User: What surface does this minibinder cover on ATP synthase subunit delta from Candidatus Cardinium hertigii?

Target: MAEQVDKAVADYVRVFLTHVIQDGLLQPIYQEIIFLQNQFKEVPTLQHVLQNPTVFTAEKRRLLGLLYRSDTPPILKKFIDFLVNQRQASQLRAMLYAFEKAYHVYRGVQSVVLTTAVALPEDCVEKLMEKVKKRFSCKEIKLTQQIDPSVMGGYKLQIGTLQWDKTIKHSLYALQKHLVKGI

Starting binder: MEDFLRGLSPEDQREFRRFREFLRQLISLLRGQGNPEMEAAVRREIPRLIRRFKRIRRRRRAAQ

Predicted complex (target, then binder):
Amino acid sequence: MAEQVDKAVADYVRVFLTHVIQDGLLQPIYQEIIFLQNQFKEVPTLQHVLQNPTVFTAEKRRLLGLLYRSDTPPILKKFIDFLVNQRQASQLRAMLYAFEKAYHVYRGVQSVVLTTAVALPEDCVEKLMEKVKKRFSCKEIKLTQQIDPSVMGGYKLQIGTLQWDKTIKHSLYALQKHLVKGI
Amino acid sequence: MEDFLRGLSPEDQREFRRFREFLRQLISLLRGQGNPEMEAAVRREIPRLIRRFKRIRRRRRAAQ
């Protein structure tokens, strides 16, 4: 299910992500973001309390402070404190989700499923993945290869995440045209 | 209660106590709002927390 993200939430996340990258803290922050997401899943009442306007800001700050671990980076604590002070504690769950999505976009990891009738030579696969990297401007490919004899004399590429669904059809057409010329 | 904690690392003991206090604070806020159904739902999380940390203790013993 796609989660709708407020533009203000997305902007806060971009700024936060930029600072996290500059401080060299991307991986530890990502792990803490995933941990916090799990707390919202494990204790659904947490979101209810954060959404309740009769709960004082100081109470929300204290409650969230109890979820920090000994290795939680201070920049994350400051970011959450900022949100609470702006009366946006109710948006924390959405911001965690938006950070996760921005993290994956930043890492440039593209999931690709390649389906062929027979196994391709390794150098063929490598050349194809390099063209995918260039076309989609990604840094890494997480490749899954499938053999399906019903794919007669060709190949299928499934590229993308939910965030990229609208561009996949057009990008695949341009990629296919380019690959036919160079293969 | 304290006996089960004795088998955890000091870090795991601190994490358990922190989560327990988190749940207690959440219960306190819900009680102040007169929301007994949600309060009861959070109370059910305490035994789940204990079970989670017992699993952690078992795994660490098995790895030794």
């Amino acid at each position: 299910m796609a989660e709708q993200v407020d533009k203000a939430v997305a902007d806060y996340v971009r700024v936060f992500l930029t600072h996290v990258i500059q401080d060299g803290l991307l991986q530890p922050i990502y792990q803490e973001i995933i941990f916090l997401q799990n707390q919202f899943k494990e204790v659904p009442t947490l979101q209810h309390v954060l959404q309740n306007p009769t709960v004082f800001t100081a109470e929300k700050r204290r409650l969230l402070g109890l979820l920090y671990r000994s290795d939680t980076p201070p920049i994350l604590k400051k970011f959450i404190d900022f949100l609470v002070n702006q009366r946006q504690a109710s948006q924390l769950r959405a911001m965690l989700y938006a950070f996760e999505k921005a993290y994956h976009v930043y890492r440039g990891v593209q999931s690709v499923v390649l389906t062929t009738a027979v196994a391709l030579p390794e150098d063929c696969v490598e050349k194809l993945m390099e063209k995918v990297k260039k076309r989609f401007s990604c840094k890494e490919i997480k490749l899954t290869q499938q053999i399906d004899p019903s794919v007669m004399g060709g190949y299928k590429l499934q590229i993308g995440t939910l965030q990229w669904d609208k561009t996949i059809k057009h990008s695949l057409y341009a990629l296919q045209k380019h690959l036919v010329k160079g293969i | 209660m304290e006996d089960f904690l004795r088998g955890l690392s000091p870090e795991d003991q601190r994490e358990f106590r922190r989560f327990r206090e988190f749940l207690r604070q959440l219960i306190s806020l819900l009680r102040g709002q007169g929301n007994p159904e949600m309060e009861a739902a959070v109370r059910r999380e305490i035994p789940r927390l204990i079970r989670r940390f017992k699993r952690i203790r078992r795994r660490r013993r098995a790895a030794q």

Model: Its second and third helices cover a mostly helical, hydrophobic patch bordered by polar and charged residues. All structures and outcomes here are computed, with each effect reflecting how a model rates the interface rather than a measurement. Each step mutates the parent, the best design so far.

User: What does L23→K/Q25→E do?

Model: In the binder's second helix, L23 rests on target V43, while Q25 touches target L66 and hydrogen-bonds to R62. Predicted binding is stronger, making this the parent. E25 forms a salt bridge with target R62 and contacts L63 and L66; K23 only grazes V43. Charge pairing may help, though the mutations arrive together.

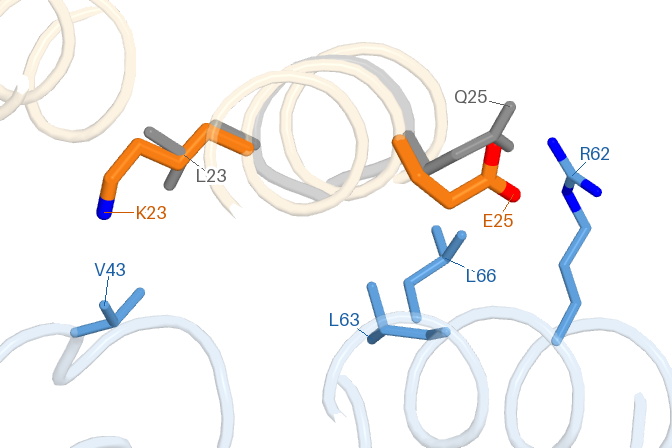
Q25→E/L23→K near target V43, R62 and L66, with old side chains gray, new ones orange and target residues blue. Throughout, dashed lines are the polar contacts of just the one model drawn; a bond that most other predictions lack is treated as absent in the text.

User: And E15→D/R18→W?

Model: In the same helix, E15 grazes target R69 and R18 lies against target L66. Predicted binding is much weaker. The binder has no reliable placement, so contacts cannot show which mutation is responsible.

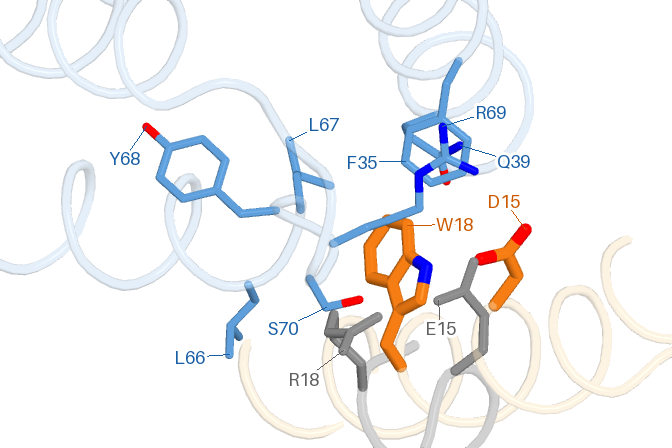
R18→W/E15→D near target L66, L67 and R69.

User: What about L30→R?

Model: Binder L30 sits against target T45 and V49. The step greatly weakens predicted binding, leaving no trustworthy pose. Arginine's charge probably suits this largely nonpolar spot poorly.

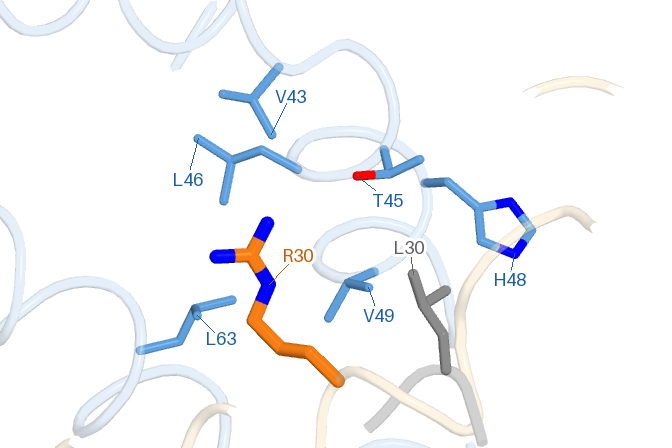
L30→R overlaid on the parent's pose, near target T45 and V49.

User: How does R14→H/L30→I fare?

Model: Binder R14 has no lasting contact, while L30 meets target T45 and V49. Predicted binding comes out weaker. I30 keeps T45 but loses V49, perhaps because isoleucine branches closer to the backbone, although an effect of H14 cannot be excluded.

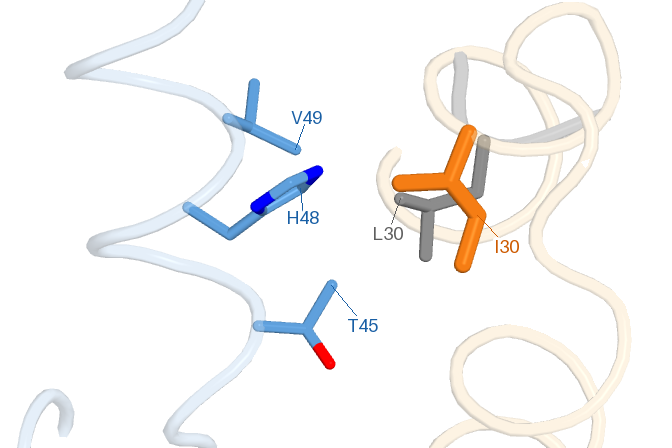
L30→I beside target T45, H48 and V49.

User: What happens with E15→Y/R18→H/F22→T?

Model: Binder E15 skims target R69, R18 touches L66, and F22 nestles among target V43, L46, L63, L66 and L67. Predicted binding is far weaker, with no dependable pose. Removing a ring from that hydrophobic cluster is a plausible cause, but the other mutations may contribute.

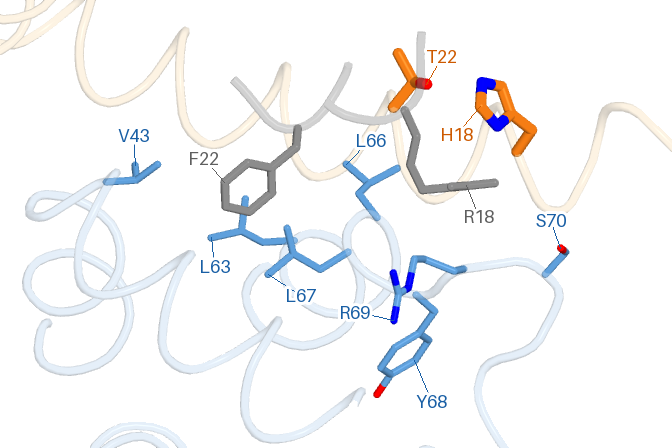
F22→T/R18→H overlaid on the parent's pose, near target V43, L63, L66 and L67.

User: And F19→L alone?

Model: Binder F19 leans on target F35. Predicted binding strengthens, and L19 is carried forward. Leucine still contacts F35, while binder F22 loses target V43 and binder L30 loses target T45. A smaller hydrophobic group may fit more easily, but the contacts do not explain the gain.

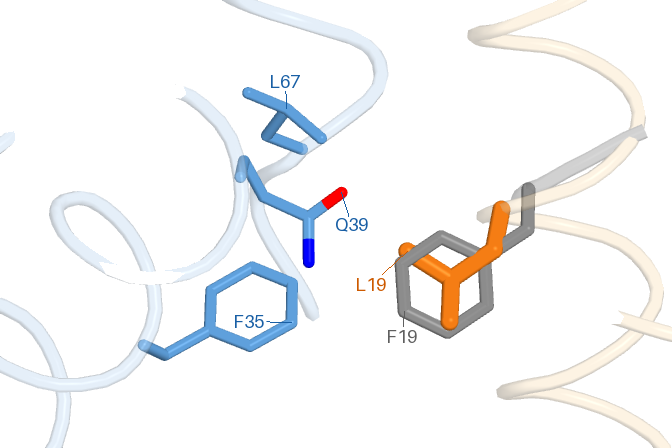
F19→L beside target F35, Q39 and L67.

User: What does E45→D do?

Model: E45, in the binder's third helix, only just reaches target E42. The result is weaker predicted binding. D45 grazes target E42 and V43, and binder L19 loses target F35. Since the charge is unchanged, that lost packing may be the cost.

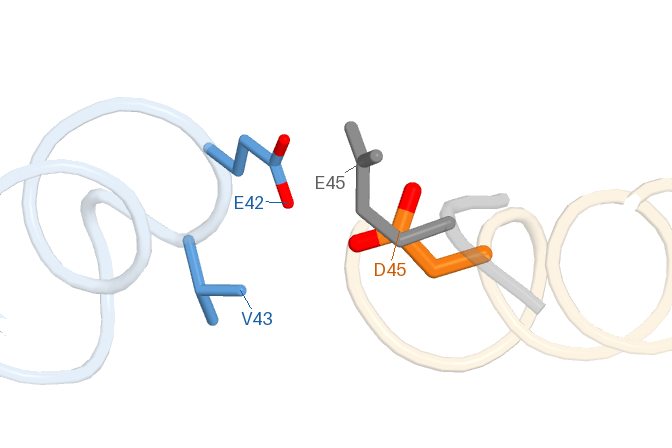
E45→D beside target E42 and V43.

User: How about L19→N/E21→K?

Model: Binder L19 contacts target F35, and E21 rests on target L66. Predicted binding becomes much weaker and the placement uncertain. Asparagine may sacrifice hydrophobic packing, and lysine may repel target R62; neither effect is isolated.

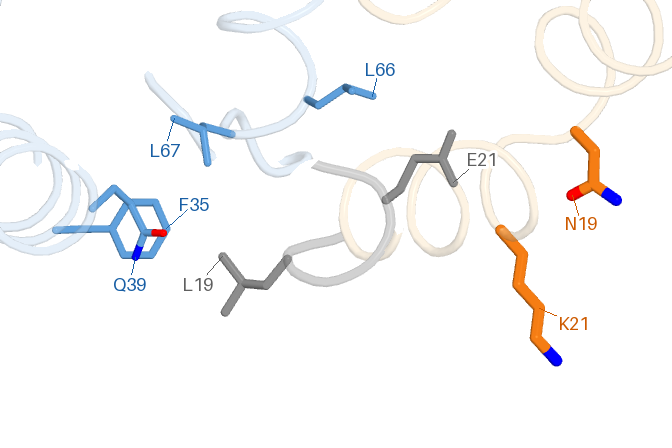
L19→N/E21→K overlaid on the parent's pose, near target F35 and L66.

User: And R18→M/E21→R/L26→K/N35→Q?

Model: Binder R18 now lies along target L66, L67 and the like-charged R69, hydrogen-bonding to L67's backbone. E21 touches target L66, L26 sits among target V43, L46, V49 and L63, and loop residue N35 brushes target H48. Predicted binding is far weaker, without a credible pose. Burying lysine at position 26 is one likely problem among several.

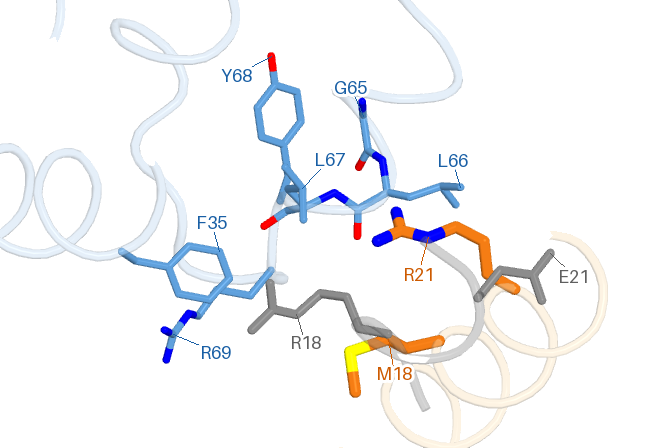
R18→M/E21→R overlaid on the parent's pose, near target L66, L67 and R69.

User: What does K23→L do?

Model: Binder K23 lightly touches target Q39 and V43. Restoring leucine weakens predicted binding. L23 packs against V43, but binder L19 loses target F35, and R18's backbone partner switches from target L67 to Y68. These rearrangements may outweigh the local gain.

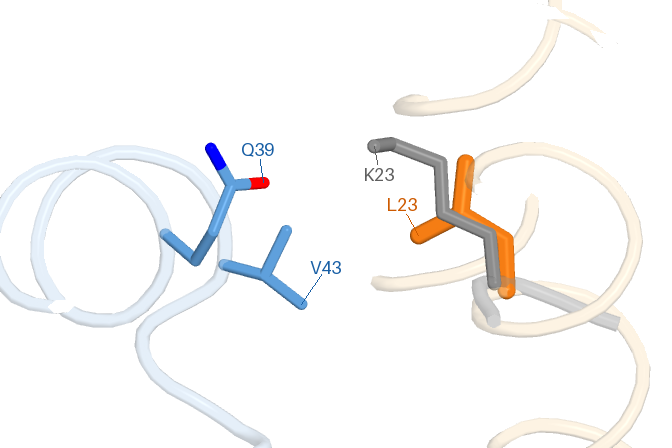
K23→L beside target Q39 and V43.

User: What about R18→I/E45→R?

Model: Binder R18 contacts target L66, L67 and R69, and E45 grazes target E42. Much weaker predicted binding follows, with no settled placement. Isoleucine cannot supply arginine's hydrogen bond to the target backbone, which may matter, though R45 could share the blame.

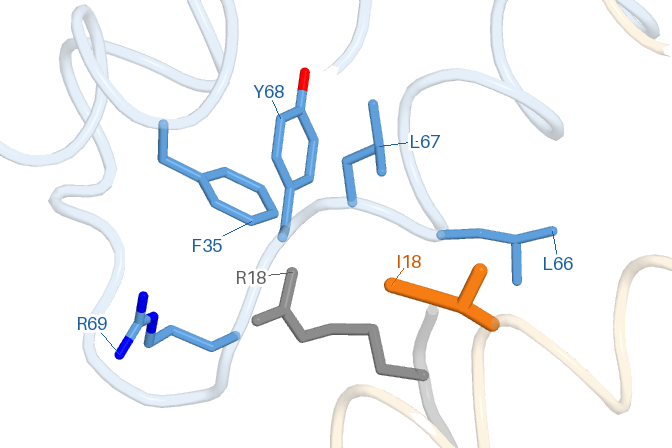
R18→I overlaid on the parent's pose, near target L66, L67 and R69.

User: And L19→W/E45→Q?

Model: Binder L19 rests on target F35, while E45 skims target E42. Predicted binding is weaker. Yet W19 reaches target F35, Q39 and L67, and Q45 hydrogen-bonds to E42's backbone. The added contacts do not explain the decline.

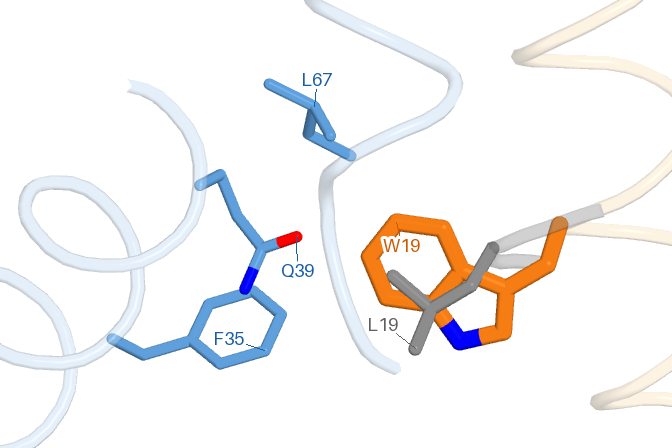
L19→W beside target F35, Q39 and L67.

User: How does N35→L/M38→S/E45→R/R52→H fare?

Model: Binder M38 lies against target T45 and H48. N35 brushes that histidine, while E45 and R52 graze target E42. Predicted binding weakens sharply, and no pose is reliable. Lost methionine packing may contribute, as may R45, which appears in another much weaker prediction.

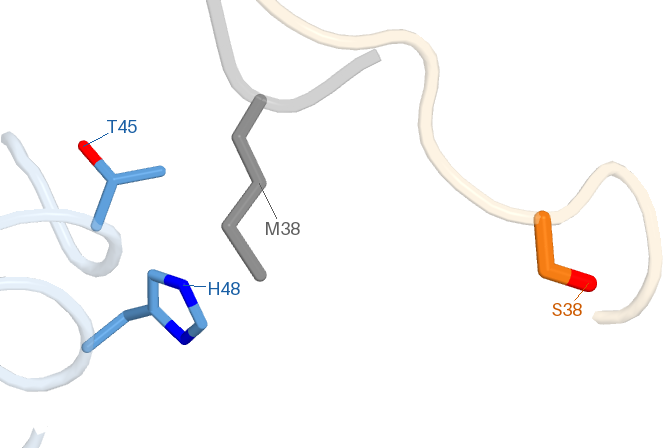
M38→S overlaid on the parent's pose, near target T45 and H48.

User: What happens with M1→S/E15→N/E21→A?

Model: Binder M1 and E15 have no persistent contact in this parent, and E21 touches target L66. Predicted binding is stronger, so all three mutations stay. S1 makes no lasting contact, N15 grazes target R69, and A21 scarcely reaches L66. These contacts offer no clear explanation.

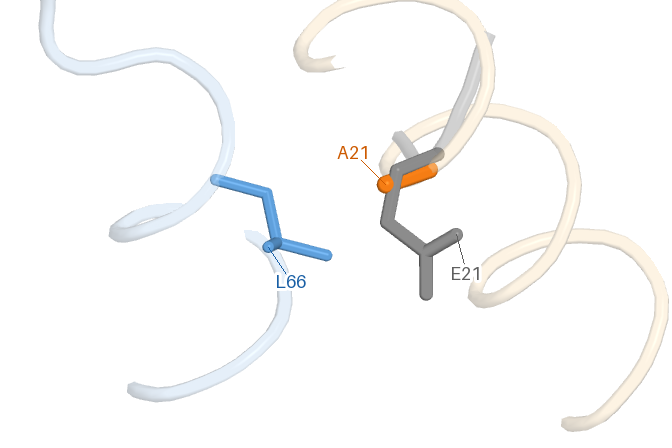
E21→A beside target L66.

User: And K23→L/L30→Y/V42→A/E45→D?

Model: Binder K23 skims target Q39 and V43, L30 contacts target V49, V42 contacts target T45, and E45 grazes target E42. Predicted binding is much stronger, and this becomes the parent.

The binder shifts. L23 meets target V43, Y30 rests on V49, and A42 just brushes target T45, while D45 hydrogen-bonds to that threonine's side chain and backbone. Binder N15 and R18 gain target F35, and N15 hydrogen-bonds to Q39, although R18 gives up L66 and its bond to L67. Individually, L23 and D45 weaken predicted binding in an earlier parent, so the shifted pose may suit them better. No single mutation earns the credit.

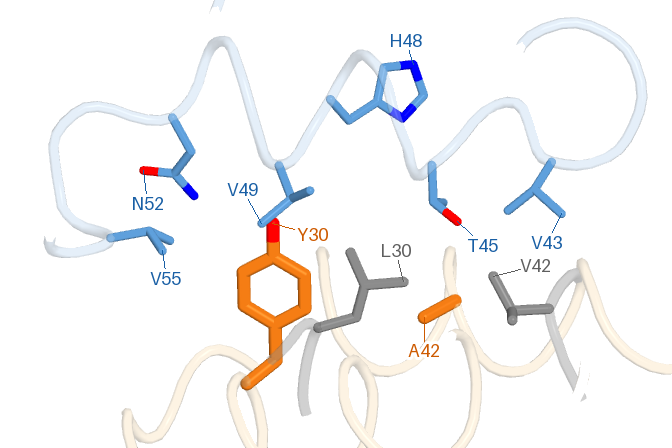
L30→Y/V42→A near target T45, H48 and V49.

User: What about R6→K/I56→R/R59→A?

Model: R6, in the binder's first helix, and I56 and R59, in its third, make no consistent target contact. Predicted binding is essentially unchanged, so the parent stays. R56 forms a salt bridge with target E42 while binder R52 stops packing there, possibly an even trade.

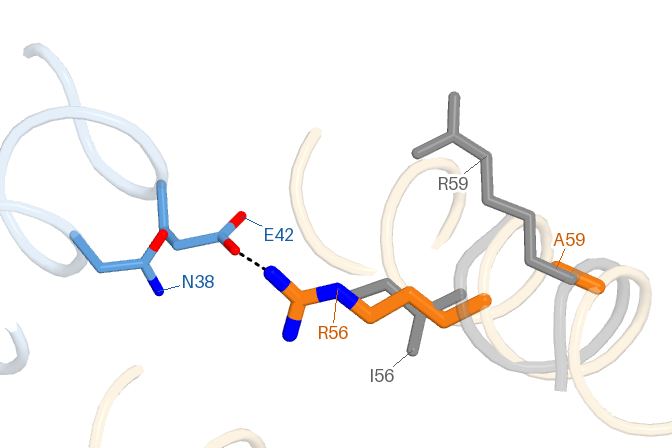
I56→R/R59→A near target N38 and E42.

User: And F53→Y?

Model: F53, in the binder's third helix, has no regular target contact. Predicted binding is far weaker. Y53 merely grazes target E42, which does not explain the loss; the added hydroxyl might disturb the binder's own packing.

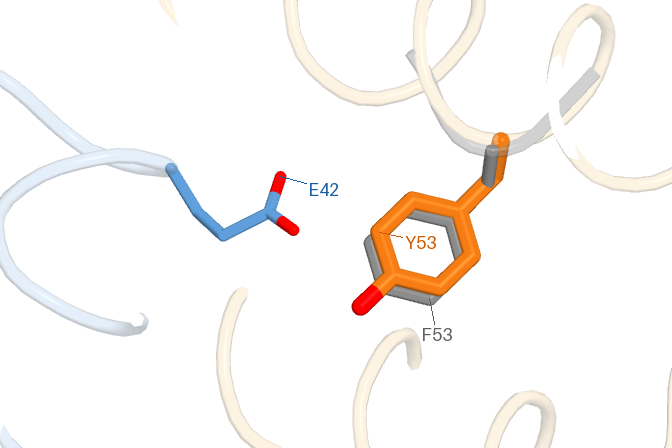
F53→Y beside target E42.

User: Which design is best overall, and what does this target want?

Model: The best comes from the K23→L/L30→Y/V42→A/E45→D step, with much stronger predicted binding than the start. Position 23 is leucine again, leaving M1→S/E15→N/F19→L/E21→A/Q25→E/L30→Y/V42→A/E45→D as the net change.

Final binder: SEDFLRGLSPEDQRNFRRLRAFLRELISLYRGQGNPEMEAAARRDIPRLIRRFKRIRRRRRAAQ

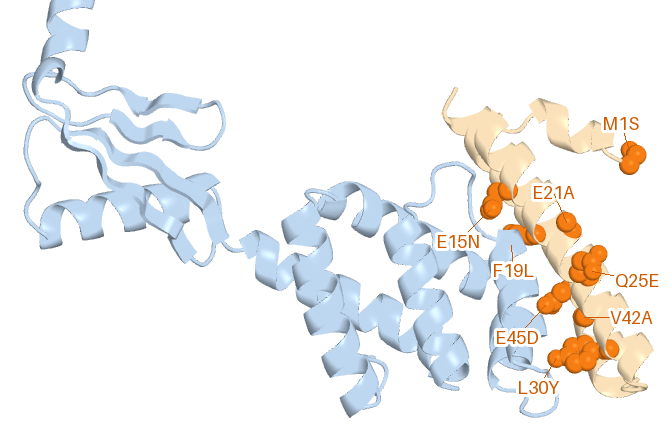
The final complex, with the target pale blue, the binder pale orange and side chains that differ from the start as orange spheres.

The predictions favor a hydrophobic face on the binder's second helix. F22 sits among target V43, L46, L63 and L67, L19 and L23 meet V43, and L26 and Y30 cover V49. At position 19, leucine is preferred to phenylalanine. Binder R18 and M38 add long side chains against target F35 and H48, respectively.

Around that face, the favored design matches polar partners: binder E25 and E11 with target R62 and R69, binder R52 with target E42, and binder N15 and D45 with target Q39 and T45.

The predictions argue against arginine at binder position 30 and tyrosine at 53. Less certainly, because those mutations come in groups, they discourage replacing R18, placing arginine at 45, or putting polar residues at 19, 22, 26 or 38. Extra contacts alone do not ensure stronger predicted binding, and the preferences at 23 and 45 appear to depend on the surrounding residues and pose.